Tuning a minibinder against a TonB C-terminal domain-containing protein

The target is a TonB C-terminal domain-containing protein from Bacteroidota, or possibly one domain of it. The site spans a set of beta strands and a neighbouring helix, with exposed hydrophobic side chains lying among charged ones.

Target sequence: MKNILIISLFLLLNQGLMAQERKLIESKEEIIQQATLELDKAMEAPEGVLYVFGQEKKITGEYTLQLTIRDKGNVVSVFVADKKDWNIPSQNSLKDKLLDFRFSFKMPKNKDYKFTYVFKF

Starting binder, a helical design of 90 residues: SVEEIIREYEEQLEEDERQLEALIRNFKREVRVRLRMIRDAIEEGDPREEVERLIEYLRQEIITYFQDLRVLGQDEERQAEEFIEALRRQ

Modelled complex:
């Protein structure tokens, strides 16, 4: 009997370990391209996480943001470079959400990567 | 009713406080990040032009923050004017 439980736990642990292995991307151009693709997907209707968030918070406006991202896929800075048809609650909600956003890949340590993305709601 | 008008304005004031707190929190975070970048660039002996570029980003963050505070204040003023008008119609 116990062998089935051990095998199932081993398979679950291996699936979890493989899911934790994130691809390292070292090229600045590839990092920006991949981050842009992930944001594009996150903004896609109807299921993208940022699209759903925008609907739930009733975010309106167009925001041109300079994002700074770091080695673990984390966002460390959100600078508002331009905005149209905006309001304070929408801007605050968007900035807070992006500071919690995580990209699926890793980057070299000791570097920050900056890029611009236009969020349209 | 007068009581509903007052309650709605009180709720607006509480929401305004939350939005101001978010503006301040986000500003403090961005300032810390940019000051850390400036300090690190100086300590690593980066070119003066790079340090000056980082300082300019900090200056722009400060300018944006004060502009956002002004917008929030204008929104609050409009809310107060609407509240006064609603009271007068009762």
């Amino acid at each position: 009997m116990k062998n089935i439980l051990i095998i199932s736990l081993f398979l679950l642990l291996n699936q979890g370990l493989m899911a934790q292995e994130r691809k390292l991307i070292e090229s600045k151009e590839e990092i920006i391209q991949q981050a842009t693709l992930e944001l594009d997907k996150a903004m896609e209707a109807p299921e993208g996480v940022l699209y759903v968030f925008g609907q739930e918070k009733k975010i309106t406006g167009e925001y041109t943001l300079q994002l700074t991202i770091r080695d673990k896929g984390n966002v460390v800075s959100v600078f508002v470079a331009d905005k149209k048809d905006w309001n304070i609650p929408s801007q605050n909600s968007l900035k807070d959400k992006l500071l919690d956003f995580r990209f699926s890949f890793k980057m070299p340590k000791n570097k920050d990567y900056k890029f611009t993305y236009v969020f349209k709601f | 009713s007068v009581e509903e008008i007052i309650r709605e304005y009180e709720e607006q004031l509480e929401e305004d406080e939350r939005q101001l707190e978010a503006l301040i929190r986000n500003f403090k975070r961005e300032v810390r990040v940019r000051l850390r970048m400036i300090r690190d660039a100086i300590e690593e002996g980066d070119p003066r032009e790079e340090v000056e570029r980082l300082i300019e980003y900090l200056r722009q963050e400060i300018i944006t923050y004060f502009q956002d505070l002004r917008v929030l204040g204008q929104d609050e003023e409009r809310q107060a004017e609407e509240f006064i008008e609603a009271l007068r119609r009762q």

All the complexes here are modelled, and the binding outcomes are computed from them rather than measured.

At the start, binder helix 1 runs past target Pro89, Asn92, Lys95 and Leu99 to the strand carrying Ser77 and Val78. Binder helix 2 covers target Phe79, Lys83, Trp86 and Ile88. Mutations are always in the binder, and each design is made from and compared with the parent, meaning the best design so far.

1. Note on Leu23→Arg with Arg36→Ala: predicted binding goes down sharply. In the parent, Leu23 on helix 1 rests against target Ile88 and Asn92, while binder Arg36 sits near the like charge of target Arg70. The mutant cannot be placed reliably, so there are no new contacts to read. A charge beside the target isoleucine may cost more than removing the repulsion gains. The parent stays.

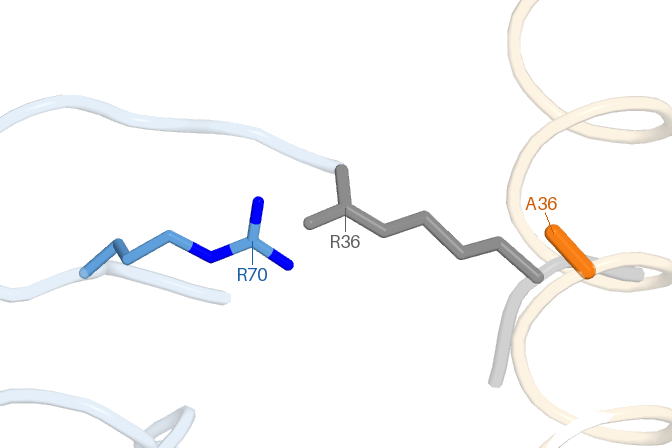
Arg36→Ala near target Arg70, overlaid on the parent's pose, with the old side chain gray, the new one orange and target residues blue. The close-ups each come from a single predicted structure, whose polar contacts are dashed; some don't hold up in repeat predictions, and the text doesn't count them.

2. From what the model says, Gln60→Leu with Thr64→Met likely has little effect on binding. On helix 2, Leu60 lies against target Phe79 as the glutamine does. Met64 trades the threonine's slight touch on target Lys83 for packing against target Phe79 and Val80. The extra hydrophobic contact brings no clear benefit, and neither mutation is kept.

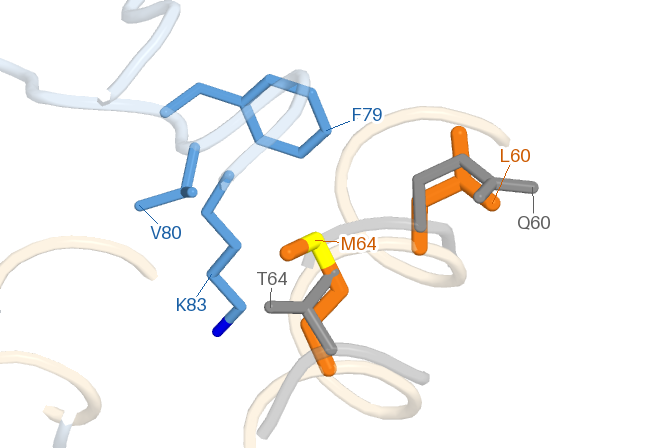
Thr64→Met and Gln60→Leu beside target Phe79, Val80 and Lys83.

3. With Leu23→Ser and Asn26→Ala, the design likely ranks below the parent as a binder. These helix 1 positions leave target Ile88, Asn92 and Lys95 as the binder settles differently. Ser23 now meets target Phe79 and Ala81, with a backbone hydrogen bond to the latter, and Ala26 meets target Asp82. The smaller side chains may no longer hold the original alignment. Both are dropped.

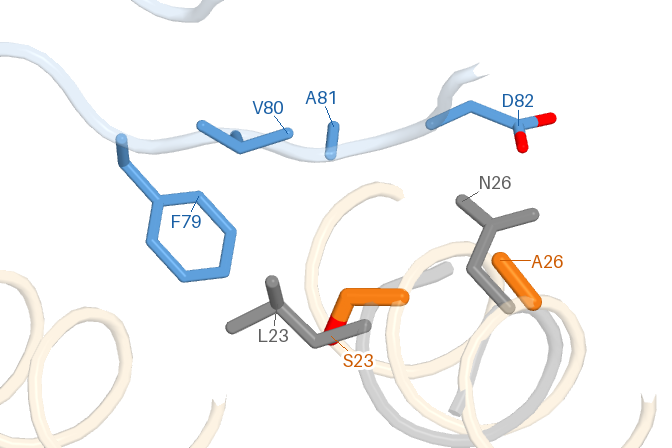
Leu23→Ser and Asn26→Ala near target Phe79, Val80, Ala81 and Asp82, with the parent overlaid on the new pose.

4. If Val33→Leu and Val71→Asp are made, the binder is expected to bind far worse. Val33 on helix 1 only grazes target Val76 and Ser77, whereas Val71 on helix 2 sits against target Trp86 and Ile88. No dependable complex emerges. Pressing a carboxylate against that hydrophobic pair, away from water, is the likelier problem, though the larger leucine may contribute. The parent stays.

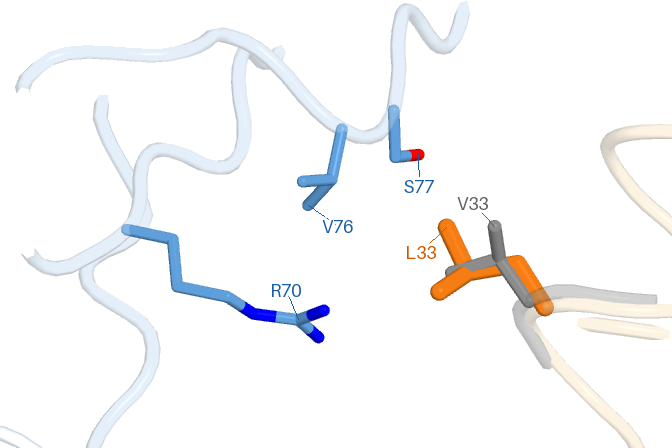
Val33→Leu near target Arg70, Val76 and Ser77, overlaid on the parent's pose.

5. Mutant Asp68→Val plus Leu72→Ile: predicted target binding is greatly diminished. Asp68 on helix 2 forms a salt bridge with target Lys83, hydrogen bonds to Gln91 and touches Trp86 and Ile88. Binder Leu72 has no lasting contact. The mutant's placement is uncertain, but valine can supply neither polar interaction, which plausibly explains the loss. Neither mutation is kept.

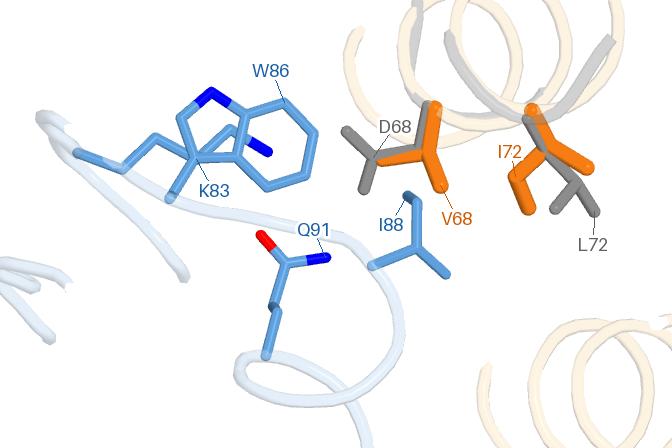
Asp68→Val and Leu72→Ile near target Lys83, Trp86, Ile88 and Gln91, overlaid on the parent's pose.

6. Predicted affinity for the Tyr57→Glu, Glu76→Val variant goes up. Tyr57 on helix 2 merely brushes target Gln66, while Glu57 forms a salt bridge with target Lys114. Binder position 76 makes no consistent contact before or after. The new charge pair is the natural explanation, although the mutations are not tested separately. Both carry forward into the new parent.

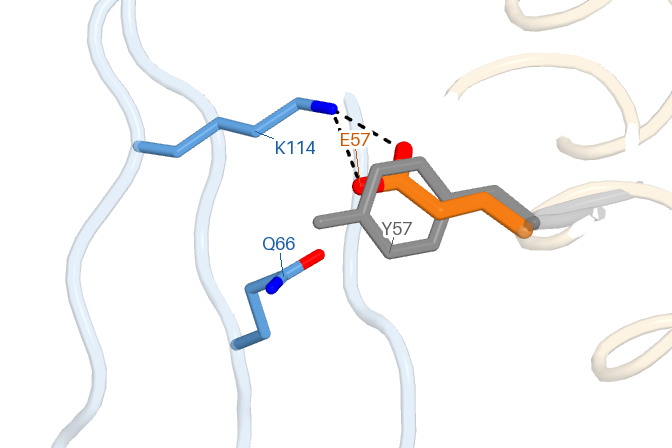
Tyr57→Glu beside target Gln66 and Lys114.

7. Note on Arg29→Glu, Glu30→Gln, Leu54→Thr and Asp68→Lys: predicted binding falls steeply. In the parent, Arg29 leans on target Leu99, Glu30 hydrogen bonds to target Ser77 and the Val78 backbone, and Leu54 skims target Lys114. The model finds no convincing arrangement for the mutant. Charge reversal at binder position 68 is one suspect, since it would put a lysine opposite target Lys83 in place of a salt bridge. All are dropped.

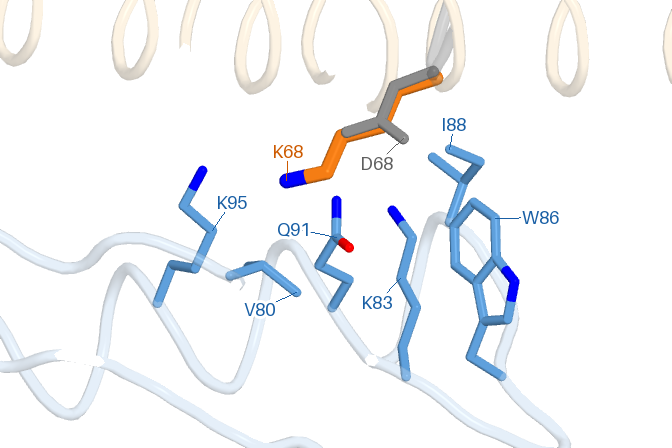
Asp68→Lys near target Lys83, Trp86, Ile88 and Gln91, overlaid on the parent's pose.

8. From what the model says, combining Arg34→Met, Arg36→Glu, Glu57→Arg and Leu72→Arg likely diminishes binding. Glu36 pairs with target Arg70 but gives up the parent's bridge to target Asp112. Arg57 loses target Lys114, instead hydrogen bonding to target Gln66 and lying on Phe79. Binder Met34 and Arg72 make no stable contact, and binder Val71 slips off target Ile88. The gains apparently fail to cover the losses, so the parent stays.

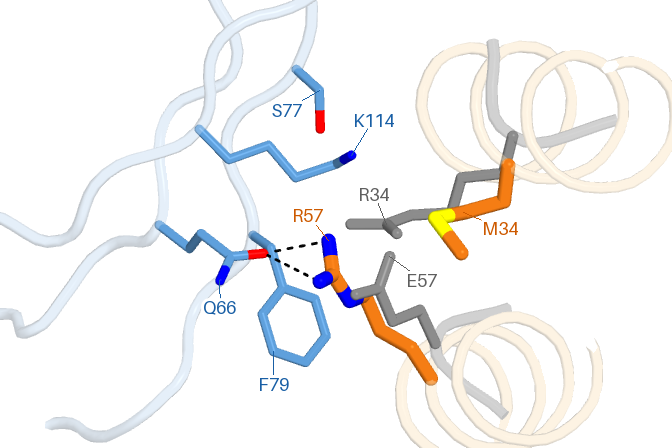
Glu57→Arg and Arg34→Met beside target Gln66, Ser77, Phe79 and Lys114.

9. With Arg34→Glu, Met37→Glu, Gln67→Asn and Gln79→Glu, the design likely ranks above the parent as a binder. On helix 1, Arg34 hardly reaches the target's strands and Met37 rests on target Thr68. As glutamates, both bridge to target Lys114, though Glu37 also lies near the negative target Asp112. Binder positions 67 and 79 make no steady contact. Meanwhile, binder Glu30 exchanges its hydrogen bonds for a salt bridge to target Lys95 and contact with Phe79. Better charge matching probably helps, and the whole set carries forward.

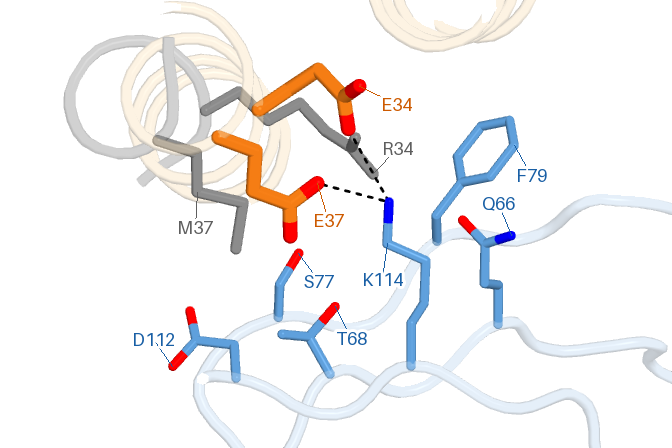
Met37→Glu and Arg34→Glu among target Gln66, Thr68, Phe79, Asp112 and Lys114.

10. If Glu30→Val, Val33→Ile, Gln60→Leu and Val71→Asp are made, the binder is predicted to bind much worse. The complex rearranges: Val30 and Ile33 leave the strands for target Trp86, Leu60 moves to target Ile88, and Asp71 ends up at target Phe79. Losing the bridge to target Lys95 and the hydrophobic partner for target Trp86 and Ile88 could each unsettle the original fit. Nothing is kept.

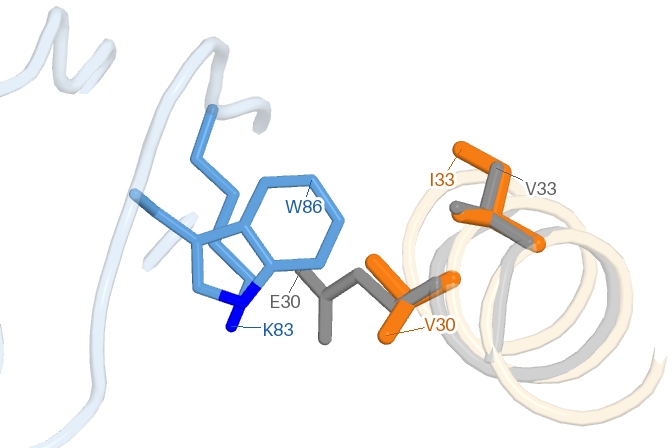
Glu30→Val and Val33→Ile near target Lys83 and Trp86, with the parent overlaid on the new pose.

11. Mutant Arg29→Ala, Glu34→Gly, Glu57→Ile and Thr64→Ser: modelled binding is strongly diminished. Ala29 no longer reaches target Leu99, Gly34 and Ile57 cannot bridge to target Lys114, and Ser64 only skims target Phe79, which the threonine packs against. Glycine may also destabilize helix 1. Removing the lysine's acidic partners is probably part of the damage, and the parent stays.

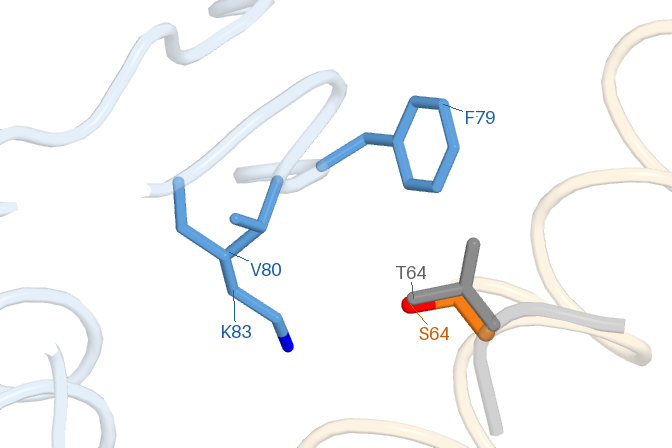
Thr64→Ser beside target Phe79, Val80 and Lys83.

12. Predicted affinity for the Asp16→Asn, Leu23→Met variant drops a long way. On the parent's helix 1, Asp16 has no regular partner and Leu23 touches target Ile88. The mutant has no trustworthy placement, and the contacts do not explain so large a loss from such mild changes. Leucine's branched shape may matter, but so may the lost charge. Both are dropped.

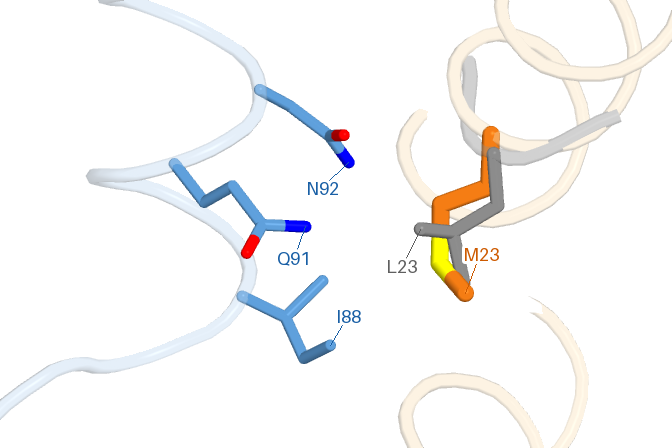
Leu23→Met near target Ile88, Gln91 and Asn92, overlaid on the parent's pose.

13. Note on Leu23→Phe, Asn26→Asp, Val33→Ala and Glu57→Leu: computed binding goes down heavily. Phe23 loses target Ile88 and only grazes Gln91 and Asn92. Asp26 stays against target Lys95 but brings a like charge near target Asp96. Ala33 scarcely reaches target Ser77, and Leu57 touches target Phe79 and Lys114 without a salt bridge. Several costs may be adding up. The parent stays.

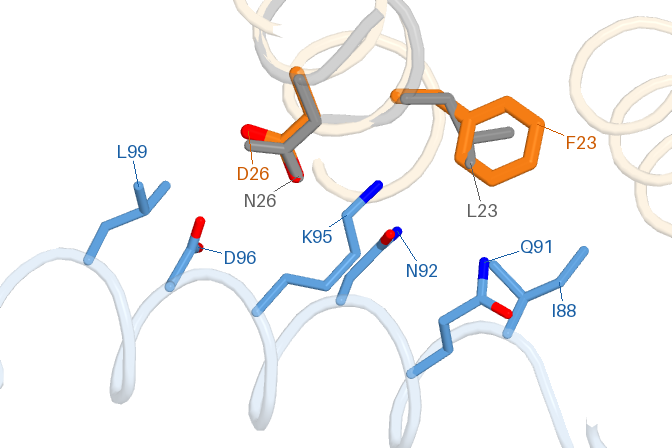
Asn26→Asp and Leu23→Phe along target Ile88, Gln91, Asn92, Lys95 and Asp96.

14. From what the model says, Gln19→Met with Glu30→Lys likely weakens binding severely. Gln19 on helix 1 sits against target Ile88 and Pro89 and hydrogen bonds to Asn92, while binder Glu30 pairs with target Lys95. The mutant cannot be positioned with confidence. Methionine lacks glutamine's hydrogen-bonding amide, and Lys30 would be expected to repel the target lysine, so either could be responsible. Neither is kept.

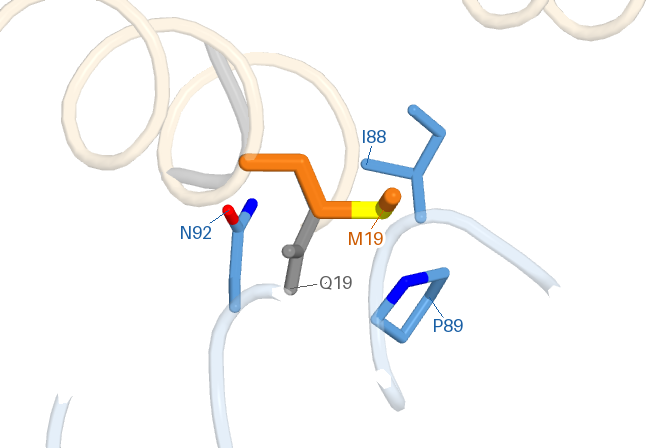
Gln19→Met near target Ile88, Pro89 and Asn92, overlaid on the parent's pose.

15. With Glu37→Met and Glu61→Ile, the design likely outranks the parent as a binder. The restored Met37 gives up a salt bridge but rests against target Asp112 and Lys114 without the like-charge conflict. Ile61 on helix 2 meets target Phe79 as the glutamate does, offering the ring a more hydrophobic surface. Elsewhere, binder Arg36 regains target Asp112, Val33 reaches target Thr68 and Gln60 settles on target Phe79, while Leu23 loses target Ile88. Either mutation could drive the gain, and both carry forward.

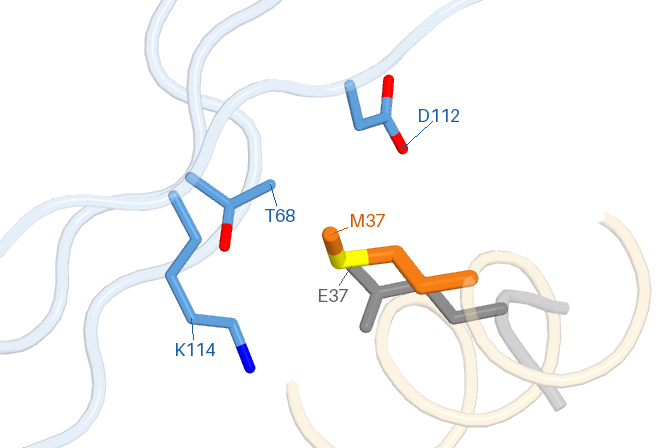
Glu37→Met beside target Thr68, Asp112 and Lys114.

16. If Asn26→Glu, Glu30→Ile, Glu57→Asp and Asp68→Ser are made, the binder is expected to bind far more weakly. Glu26 takes over the bridge to target Lys95, Ile30 touches target Phe79 but not Val78, and Asp57 still pairs with target Lys114. However, Ser68 loses target Lys83 and Gln91, and binder Gln19 lifts off target Ile88 and Pro89. New bridges to target Lys28 and Lys111 apparently do not compensate. The parent stays.

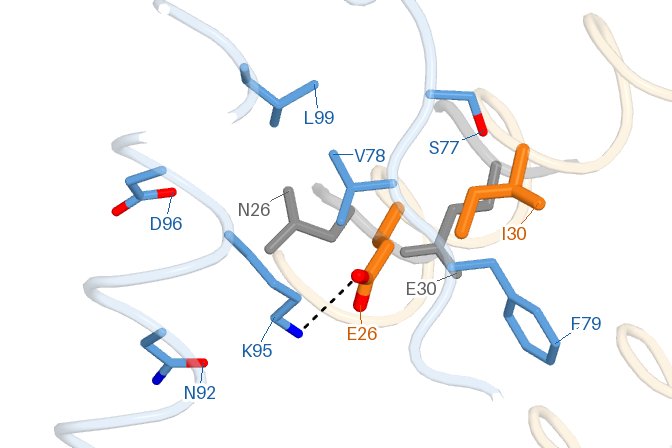
Glu30→Ile and Asn26→Glu near target Ser77, Val78, Phe79, Lys95 and Asp96.

The best overall is design 15, which is predicted to bind far better than the start. Its net mutations are Arg34→Glu, Tyr57→Glu, Glu61→Ile, Gln67→Asn, Glu76→Val and Gln79→Glu.

Final binder: SVEEIIREYEEQLEEDERQLEALIRNFKREVRVELRMIRDAIEEGDPREEVERLIEELRQIIITYFNDLRVLGQDVEREAEEFIEALRRQ

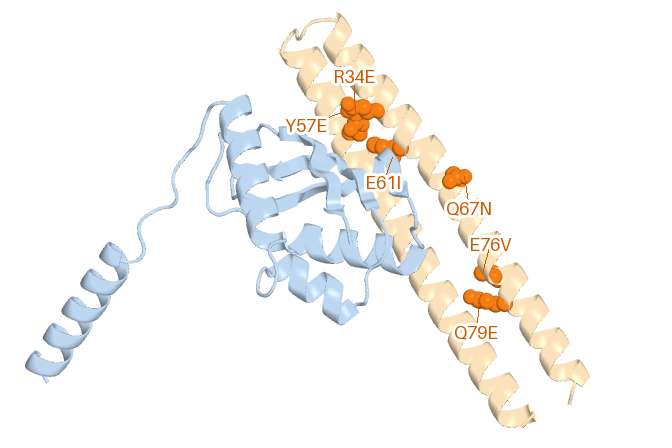
The final complex, with the target pale blue, the binder pale orange and the side chains that differ from the start as orange spheres.

The predictions favor a binder that answers the target's lysines with acids: Glu34 and Glu57 for target Lys114, Glu30 for target Lys95, and Asp68 for target Lys83 and nearby Gln91. They also favor nonpolar cover, with binder Ile61 and Thr64 on target Phe79, binder Val71 on target Trp86 and Ile88, and an uncharged binder Met37 beside target Asp112. Along the target's helix, the preferred binder residues are the amides Gln19 and Asn26, the long Arg29, and Leu23. Every design replacing that leucine ranks lower, although its packing is absent from the final model.

The predictions argue against putting a charge at binder position 71, removing the acid at 30 or 68, or adding salt bridges elsewhere at the expense of the contacts made by binder Gln19 and Asp68. Since every design changes several residues at once, each of these single-position preferences remains an inference.